The covered surface of the target, a PaaI family thioesterase from Lolliginicoccus, is largely nonpolar. It joins one face of an N-terminal helix to a second helical stretch, an adjoining loop with an aspartate, nearby strand residues and a tryptophan close to the C terminus. The binder is a 120-residue nanobody, numbered sequentially rather than by an antibody scheme.

Target sequence: MPPIDTDQPRTRSIINAFIQQSIPAVPRLGIEVVELREGRAVSALPLEGNANHFGAMYAGSLFCAGELLAGVLVAPSFDFAAYYPTVKHLAIDYLRPARTDVLATAELDTTTLERMRADVTAQGRASWQLDVEITDTSGEIVATMSGECQVRSWT

Starting nanobody: QVQLVESGGGLVQAGGSLRLSCAASGSKNMPVRMGWYRQAPGKQREVVATSRLFLGDLYADSVKGRFTISRDNDKNTVDLQMNNLKPEDTADYYCRALIPRPYPKLGSYWGQGTQVTVSS

In silico complex, binder last:
């Protein structure tokens, strides 16, 4: 369950609408952002419609659920009229079969966000490390992701 | 082709209210900013209110507490509720949208305007 007292429901609702309009392949997999606040994002991916021929979660769907968080995680902190997110590198390790719905979780601490704000002010861009944990309904980690992302000014 | 269409302008007595609406169409991407500008006769165009997609809304000092911007992200519309109108609010009101484009570029689009007249 997402923490109610730290979630930003207005921002979460807007990001899901943005994804539906701009990246419709994502909601066709059933992926939805279910928690979003400054420094924390969670997406949900249903097993229904995403199972492979063995009944486990399709690896491509797992990647999509986590990769989505590269932009989603920074949305509460950076004005997308001034900046846009990009992914430079992203890798996934598949640790065990996922046989339930899953959650993909990513966080950024306040120190990293403060550094990123200084970097975009000084250089028009900031690099940051994305780490994602993908967990099943029992809380077991089924995959992890790591990568390098950026927030860049439009100019 | 992106189009912005404003509506809701008209003549109103001082102290009255109007609601402007703007609909953006013709883009696959949701606008990352929608807002309202106004231009009074003989004056420069000025920002009135801005709806930022993921952050809080911004207002010109002259309208804070009287005007409220709101956005319907499903329809890509932005409304401006104008209360306690004053004769100095008389202007042509224009909708603007900023929309992401390929090779990362931010497109800026304007509506044709809607006239608001506030009589004393």
């Amino acid at each position: 369950m997402p923490p109610i007292d730290t979630d930003q429901p207005r921002t979460r609702s807007i990001i899901n609408a943005f994804i539906q309009q701009s990246i419709p392949a994502v909601p066709r997999l059933g992926i939805e952002v279910v928690e979003l606040r400054e420094g924390r994002a969670v997406s949900a991916l249903p097993l229904e419609g995403n199972a492979n021929h063995f009944g486990a979660m399709y690896a491509g769907s797992l990647f999509c659920a986590g990769e989505l968080l590269a932009g989603v995680l920074v949305a509460p902190s950076f004005d997308f009229a001034a900046y846009y997110p990009t992914v430079k590198h992203l890798a996934i390790d598949y640790l065990r079969p996922a046989r339930t719905d899953v959650l993909a979780t990513a966080e950024l601490d306040t120190t990293t966000l403060e550094r990123m704000r200084a970097d975009v002010t000084a250089q028009g861009r900031a690099s940051w490390q994305l780490d994602v944990e993908i967990t099943d309904t029992s809380g077991e980690i089924v995959a992890t992701m790591s990568g390098e992302c950026q927030v860049r000014s439009w100019t | 082709q992106v189009q912005l269409v404003e509506s809701g302008g008209g003549l109103v007595q001082a102290g009255g209210s109007l609601r402007l609406s703007c609909a953006a169409s013709g883009s696959k991407n949701m606008p990352v900013r929608m807002g309202w500008y106004r231009q009074a006769p003989g004056k420069q165009r000025e920002v009135v209110a801005t709806s930022r997609l993921f952050l809080g809304d911004l207002y010109a000092d002259s309208v804070k507490g009287r005007f409220t911007i709101s956005r319907d992200n499903d329809k890509n519309t932005v409304d401006l509720q104008m209360n306690n109108l004053k004769p100095e609010d008389t202007a042509d009101y224009y909708c603007r949208a900023l929309i992401p484009r390929p090779y990362p570029k931010l497109g800026s689009y304007w509506g044709q305007g809607t006239q608001v007249t506030v009589s004393s």

All structures and outcomes here come from computational prediction, and none is measured in an experiment. Each round makes substitutions in the running best nanobody, initially the starting design, and is compared with it.

Round 1 combines p.Val32Ile in CDR1 with p.Leu53Trp in CDR2. Val32 rests against target Phe80 and Ala81, and Leu53 against target Ile14 and Phe18. Predicted binding is greatly reduced, and the starting design stays. The variant has no reliable placement on the target. Both side chains grow, so crowding is plausible, but neither can be singled out.

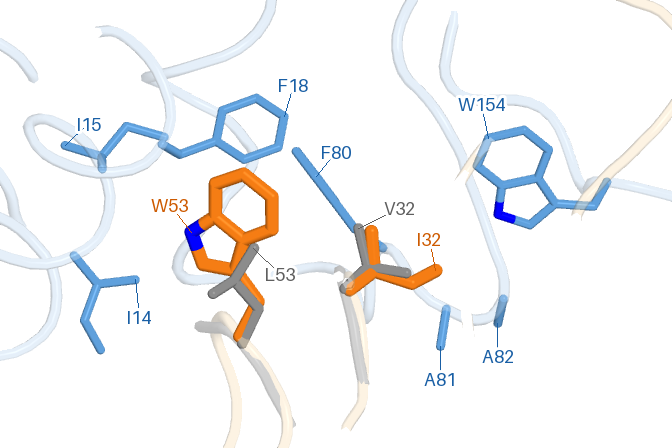
Substitutions p.Val32Ile and p.Leu53Trp are laid onto the earlier pose, with old side chains gray, new ones orange and target residues, including Ile14, Phe18 and Phe80, blue. Throughout, dashed lines are the polar contacts of just the one model drawn; some don't hold up in repeat predictions, and the text doesn't count them.

Round 2 makes p.Lys105Asn in CDR3, where the lysine only grazes target Trp154. Predicted binding is essentially unchanged, and the substitution is not kept. Asparagine grazes the same ring, suggesting that this lysine contributes little.

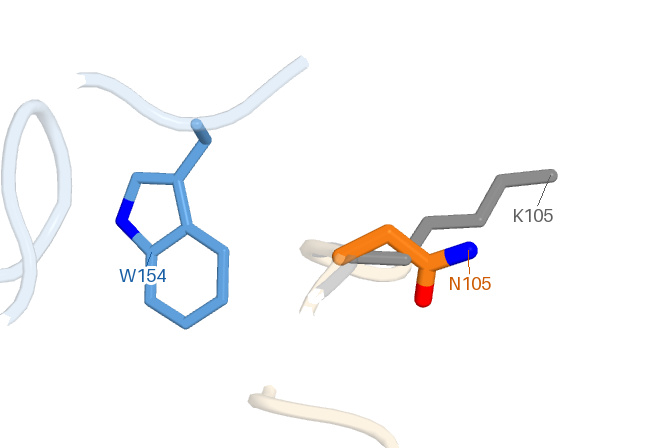
Substitution p.Lys105Asn is shown beside target Trp154.

Round 3 pairs p.Pro104Arg with p.Lys105Glu in CDR3. Pro104 lies against target Tyr84 and Trp154, while Lys105 brushes the latter. Predicted binding is improved, and the pair enters the running best. Arg104 keeps only the Tyr84 contact, and Glu105 remains marginal. Arginine can lie favorably along an aromatic ring, which may help, although the two effects are not separated.

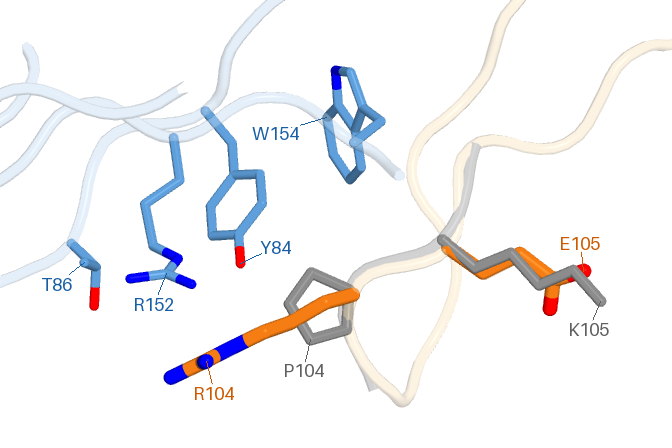
Substitutions p.Pro104Arg and p.Lys105Glu appear with target Tyr84, Thr86, Arg152 and Trp154.

Round 4 introduces p.Val32Asn at the CDR1 valine that meets target Phe80 and Ala81. The variant scores far below the running best and is dropped. No dependable complex emerges. Asparagine is close to valine in size, so the likely cost is placing a polar amide against a nonpolar patch.

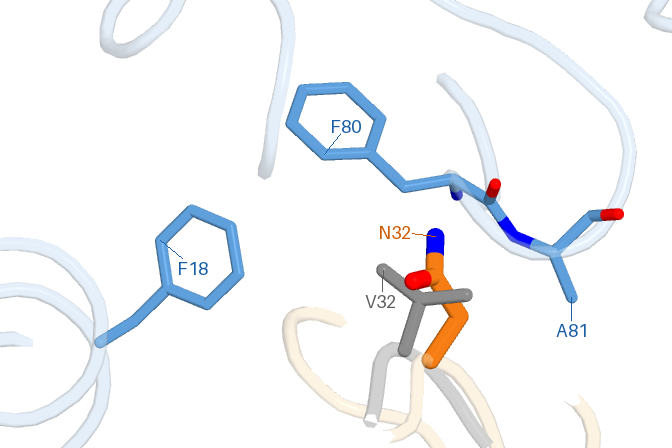
Target Phe18, Phe80 and Ala81 are drawn around p.Val32Asn.

Round 5 tests p.Asn29Ser in CDR1, where asparagine skims target Gln21 and Ser22. Predicted affinity is about the same, and Asn29 stays. Serine has only a faint contact with target Ser22, so the amide appears dispensable.

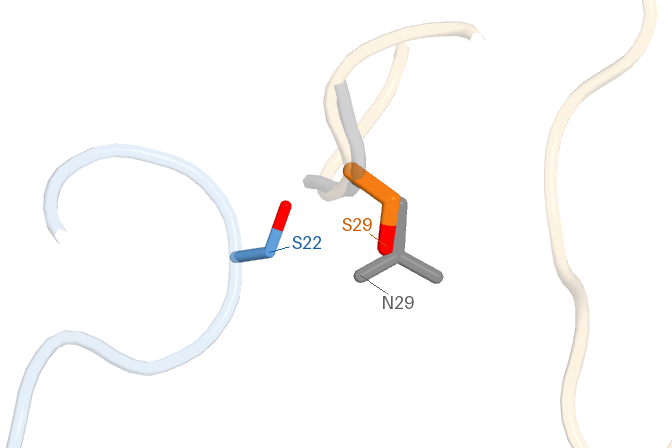
Substitution p.Asn29Ser is shown near target Ser22.

Round 6 alters CDR2 with p.Leu53Glu and p.Leu55Phe. Leu53 contacts target Ile14 and Phe18, and Leu55 contacts target Pro76 and Asp79. Predicted binding is much weaker, and both leucines remain. The variant's position is uncertain. Burying a carboxylate against the hydrophobic helix could be costly, as could fitting in the larger phenylalanine.

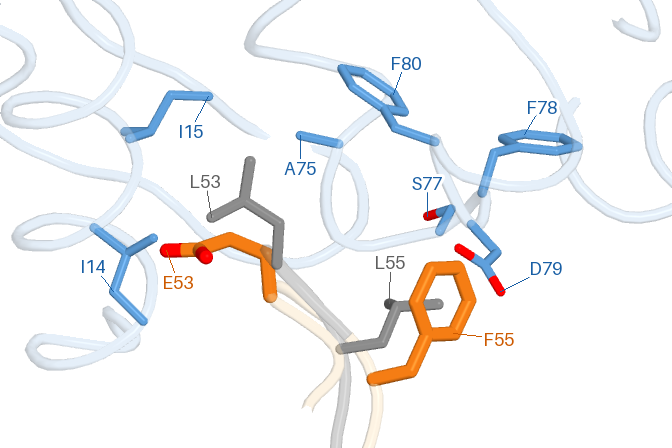
Substitutions p.Leu53Glu and p.Leu55Phe are overlaid on the earlier pose near target Ile14, Ile15, Asp79 and Phe80.

Round 7 applies p.Phe54Tyr and p.Leu55Ile. In CDR2, Phe54 sits among target Ile14, Ile15, Phe18, Ala75 and Phe80, with Leu55 against target Pro76 and Asp79. Predicted affinity decreases sharply, and the pair is discarded. No trustworthy contacts can be read. The tyrosine hydroxyl may lack a partner in this nonpolar pocket, or isoleucine's branching near the backbone may disturb the loop.

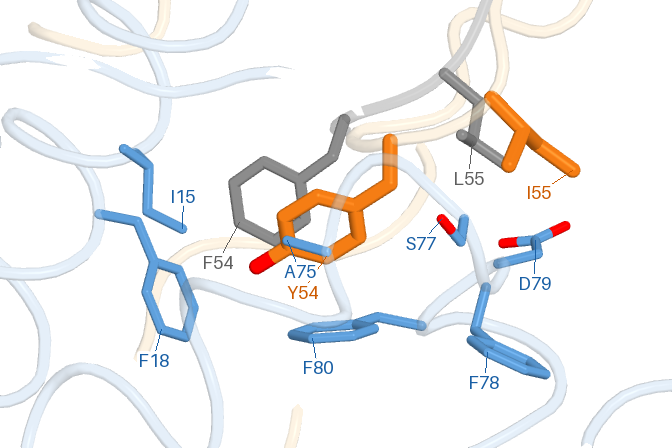
Substitutions p.Phe54Tyr and p.Leu55Ile are placed on the earlier pose with target Ile15, Phe18, Ala75, Asp79 and Phe80.

Round 8 joins p.Arg52Tyr in CDR2 to p.Glu105Leu in CDR3. Arg52 lies against target Asp79, and Glu105 hardly reaches target Trp154. The design scores far below the running best, which stands. Its binding geometry is unresolved. Losing a positive charge beside the aspartate is a plausible cause, though the leucine may contribute.

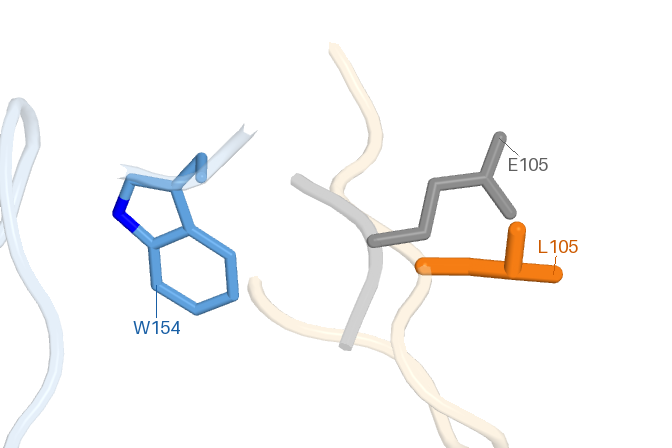
Substitution p.Glu105Leu is superimposed on the earlier pose beside target Trp154.

Round 9 brings together p.Arg33Asn and p.Phe54Gly. Arg33 in CDR1 forms a salt bridge with target Asp79 and touches target Ala81, while Phe54 fills the nonpolar pocket. Predicted binding is greatly reduced, and neither is retained. The nanobody cannot be placed with confidence. Glycine would empty the pocket and loosen CDR2, but its effect is confounded with the asparagine's.

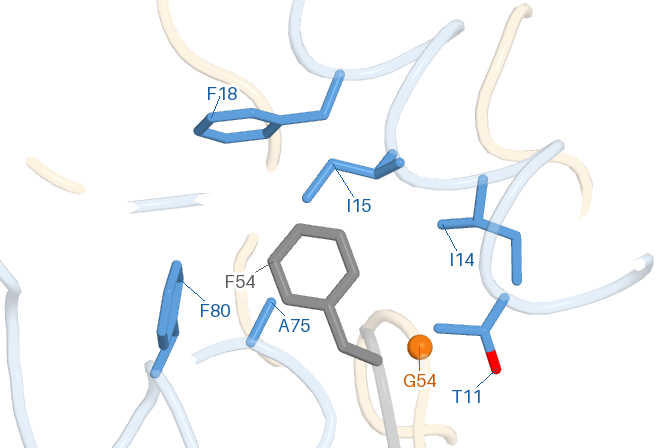
Substitution p.Phe54Gly is laid onto the earlier pose among target Ile14, Ile15, Phe18, Ala75 and Phe80.

Round 10 makes p.Met30Val and p.Arg33Ile in CDR1. Met30 lies across target Ala17, Phe18 and Gln21 and has a backbone hydrogen bond to target Ser22; Arg33 meets target Asp79 and Ala81. Predicted binding is far weaker, so the running best holds. The modelled arrangement is unreliable. Valine may be too short to cover methionine's patch, and isoleucine may also fit poorly.

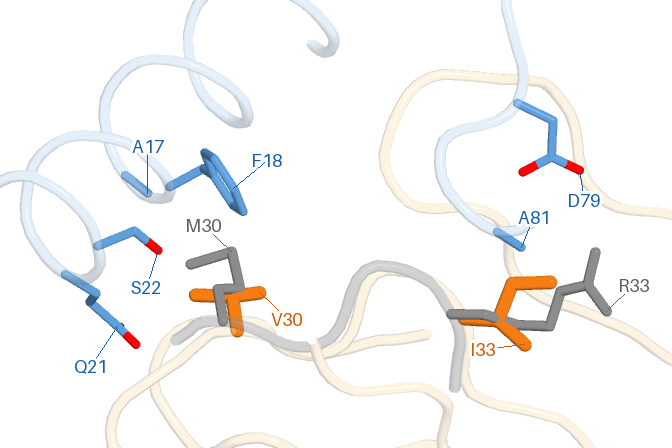
Substitutions p.Met30Val and p.Arg33Ile appear with target Ala17, Phe18, Gln21, Ser22, Asp79 and Ala81.

Round 11 tries p.Asn29Gly, removing the side chain that skims target Gln21 and Ser22. Predicted binding is effectively unchanged, and glycine is not adopted. Both faint contacts persist, while binder Val32 gains target Phe18 and binder Leu55 loses target Pro76. These shifts may offset each other or simply matter little.

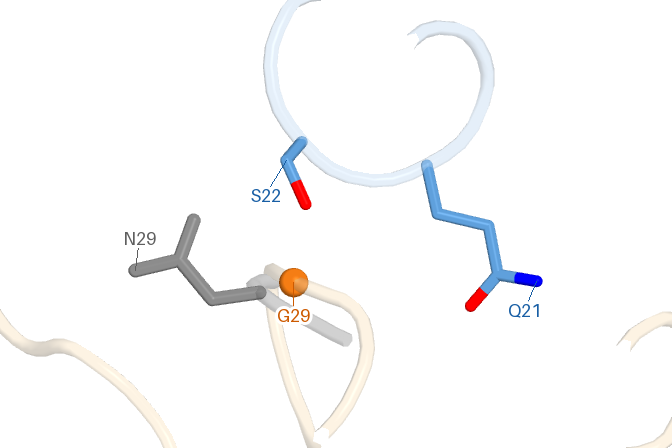
Target Gln21 and Ser22 are drawn beside p.Asn29Gly.

Round 12 combines p.Asn29Phe with p.Glu105Ala. Asn29 is at the fringe of target Gln21 and Ser22, and Glu105 at that of target Trp154. Predicted affinity decreases, and the pair is set aside. The new residues stay peripheral, but binder Met30 loses its backbone hydrogen bond to target Ser22. The neighboring phenylalanine may shift CDR1, although a cost from the alanine is also possible.

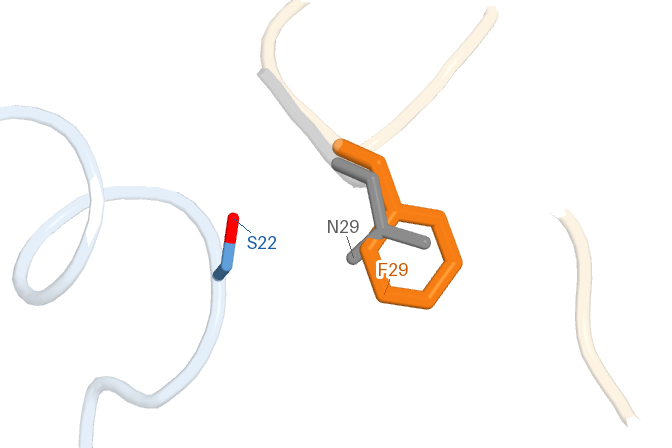
Substitution p.Asn29Phe is shown next to target Ser22.

Round 13 introduces p.Leu53His and p.Leu106Lys. Leu53 rests on target Ile14 and Phe18, and Leu106 in CDR3 on target Ala81 and Trp154. The variant scores far below the running best and is dropped. It finds no convincing pose. Both substitutions put polar groups against nonpolar surfaces, and either could account for the loss.

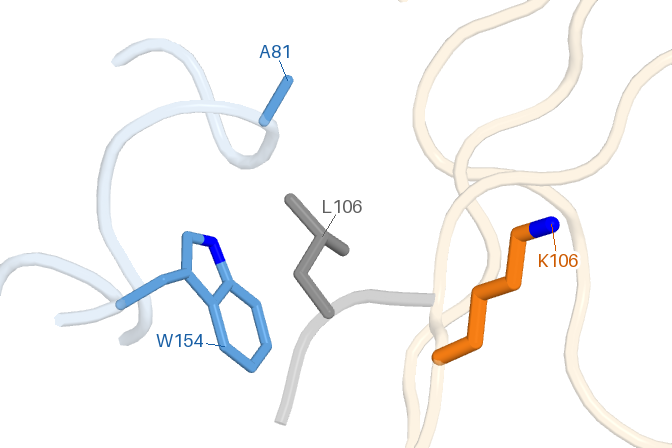
Substitution p.Leu106Lys is overlaid on the earlier pose with target Ala81 and Trp154.

Round 14 pairs p.Arg52Glu with p.Glu105Leu. The arginine contacts target Asp79, and the outgoing glutamate grazes target Trp154. Predicted binding is sharply reduced, and neither is carried forward. Glu52 puts a negative charge near the aspartate, while Leu105 remains marginal. Together with round 8, this suggests a need for Arg52, but both rounds share Leu105, so its part remains open.

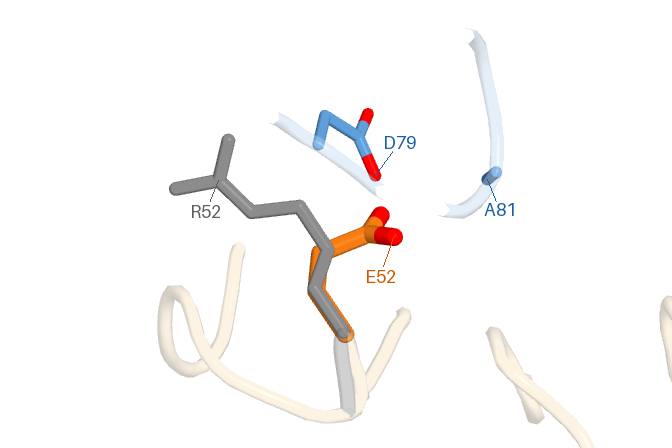
Substitution p.Arg52Glu appears beside target Asp79 and Ala81.

Round 15 tests p.Lys28Phe and p.Leu106Gly. Lys28 in CDR1 just reaches target Gln21 and Ser22, whereas Leu106 sits against target Ala81 and Trp154. Predicted affinity decreases greatly, and the running best stays. No well-defined complex results. Removing the leucine's hydrophobic contact seems the likelier cause, given how little the lysine touches, but it is not isolated.

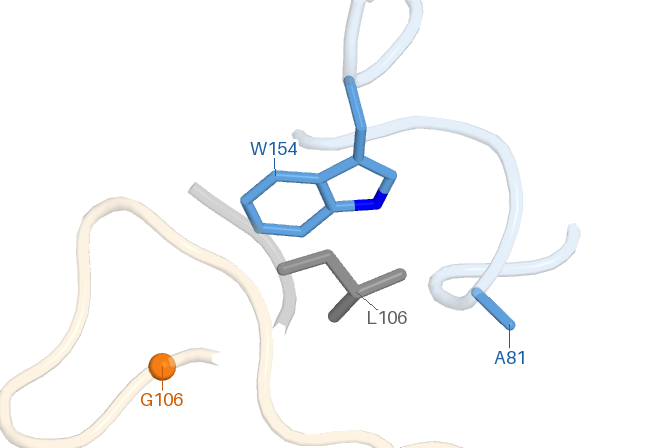
Substitution p.Leu106Gly is placed on the earlier pose near target Ala81 and Trp154.

Round 16 makes p.Arg33Glu, at the residue that forms a salt bridge with target Asp79 and touches target Ala81. Predicted binding is stronger, and this design becomes the running best. Glu33 keeps the alanine contact but now sits close to the like-charged aspartate. The contacts do not explain the gain, though the original salt bridge is evidently dispensable in the prediction.

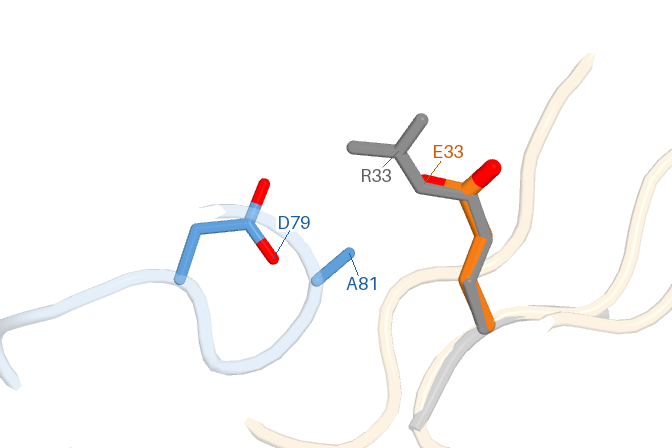
Target Asp79 and Ala81 are drawn with p.Arg33Glu.

Round 17 applies p.Asn29Arg and p.Phe54Leu. Asn29 skims target Gln21 and Ser22, and Phe54 contacts target Ile14, Ile15, Phe18, Ala75 and Phe80. Predicted affinity increases, and both are carried forward. Arg29 settles against target Ser22, Leu54 meets target Thr11, Ile14, Ala75 and Pro76, and binder Val32 gains target Phe18. Leucine may let the nonpolar surfaces fit together better, and arginine's reach may secure the edge; their shares are unknown.

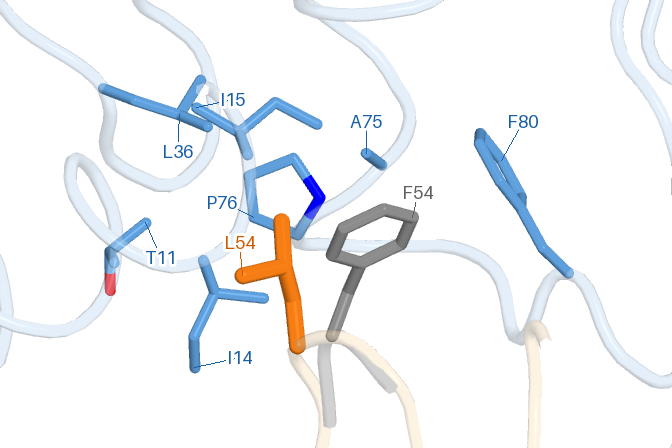
Substitution p.Phe54Leu is shown among target Thr11, Ile14, Ile15, Leu36, Ala75, Pro76 and Phe80.

Round 18 combines p.Leu54Phe and p.Arg104Pro, restoring two starting residues. Leu54 touches target Thr11, Ile14, Ala75 and Pro76, and Arg104 touches target Tyr84. The variant scores below the running best and is not kept. Phe54 recovers its former contacts and Pro104 still meets the tyrosine; binder Leu55 gains target Pro76, while binder Val32 loses target Phe18. This suggests that Leu54, Arg104 or both contribute beyond the substitutions they arrived with.

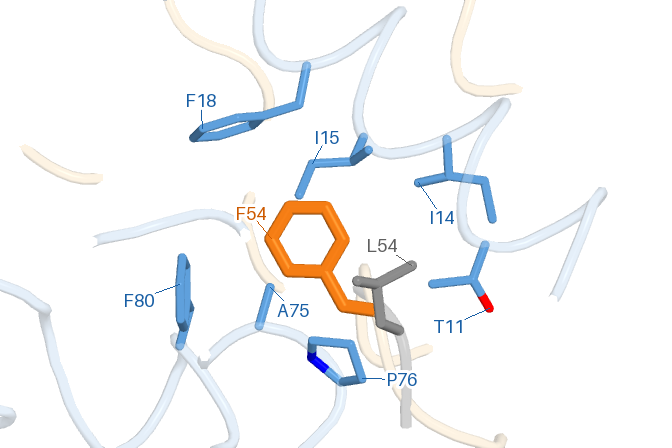
Substitution p.Leu54Phe appears with target Thr11, Ile14, Ile15, Phe18, Ala75, Pro76 and Phe80.

The best design overall comes from round 17 and carries p.Asn29Arg, p.Arg33Glu, p.Phe54Leu, p.Pro104Arg and p.Lys105Glu. Its predicted binding is far stronger than that of the start, and its interface is modelled with confidence. Binder Arg52 forms a salt bridge with target Asp79, and the nanobody's framework residues Asn73 and Asn76 hydrogen bond to target Gln21, the former through a backbone contact.

Final nanobody: QVQLVESGGGLVQAGGSLRLSCAASGSKRMPVEMGWYRQAPGKQREVVATSRLLLGDLYADSVKGRFTISRDNDKNTVDLQMNNLKPEDTADYYCRALIPRPYRELGSYWGQGTQVTVSS

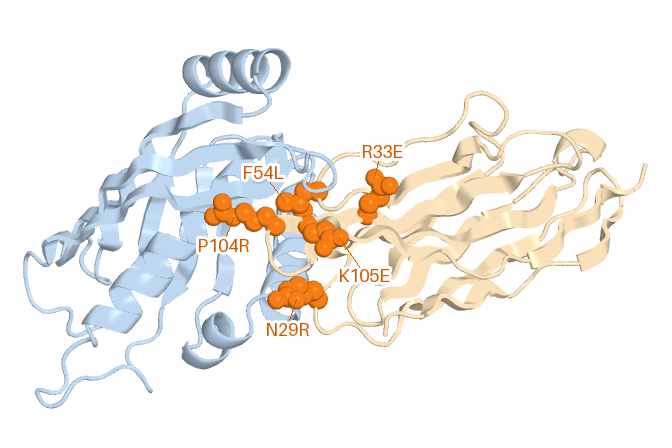
The whole final complex shows the target in pale blue and the binder in pale orange, with side chains that differ from the start as orange spheres.

Against this target, the predictions favor a binder with moderately sized hydrophobic side chains across all three CDRs. Met30 covers the helix around target Phe18, Val32 meets target Phe18, Phe80 and Ala81, Leu53 and Leu54 flank target Ile14, and Leu106 rests on target Ala81 and Trp154. The clearest evidence is for a nonpolar residue at binder position 32; the others, like Leu55 beside target Asp79, are judged from paired substitutions.

Among the binder's charged residues, the predictions favor Arg52 as the partner of target Asp79, and glutamate over arginine at position 33 despite the nearby like charge. Arg29 by target Ser22, Arg104 by target Tyr84 and Glu105 belong to favorable pairs, while serine or glycine at binder position 29 and asparagine at 105 make little difference. The changes to avoid, as far as these predictions resolve them, are polar groups, added bulk or glycine at the hydrophobic positions, shortening Met30 or losing its backbone hydrogen bond, and replacing Arg52.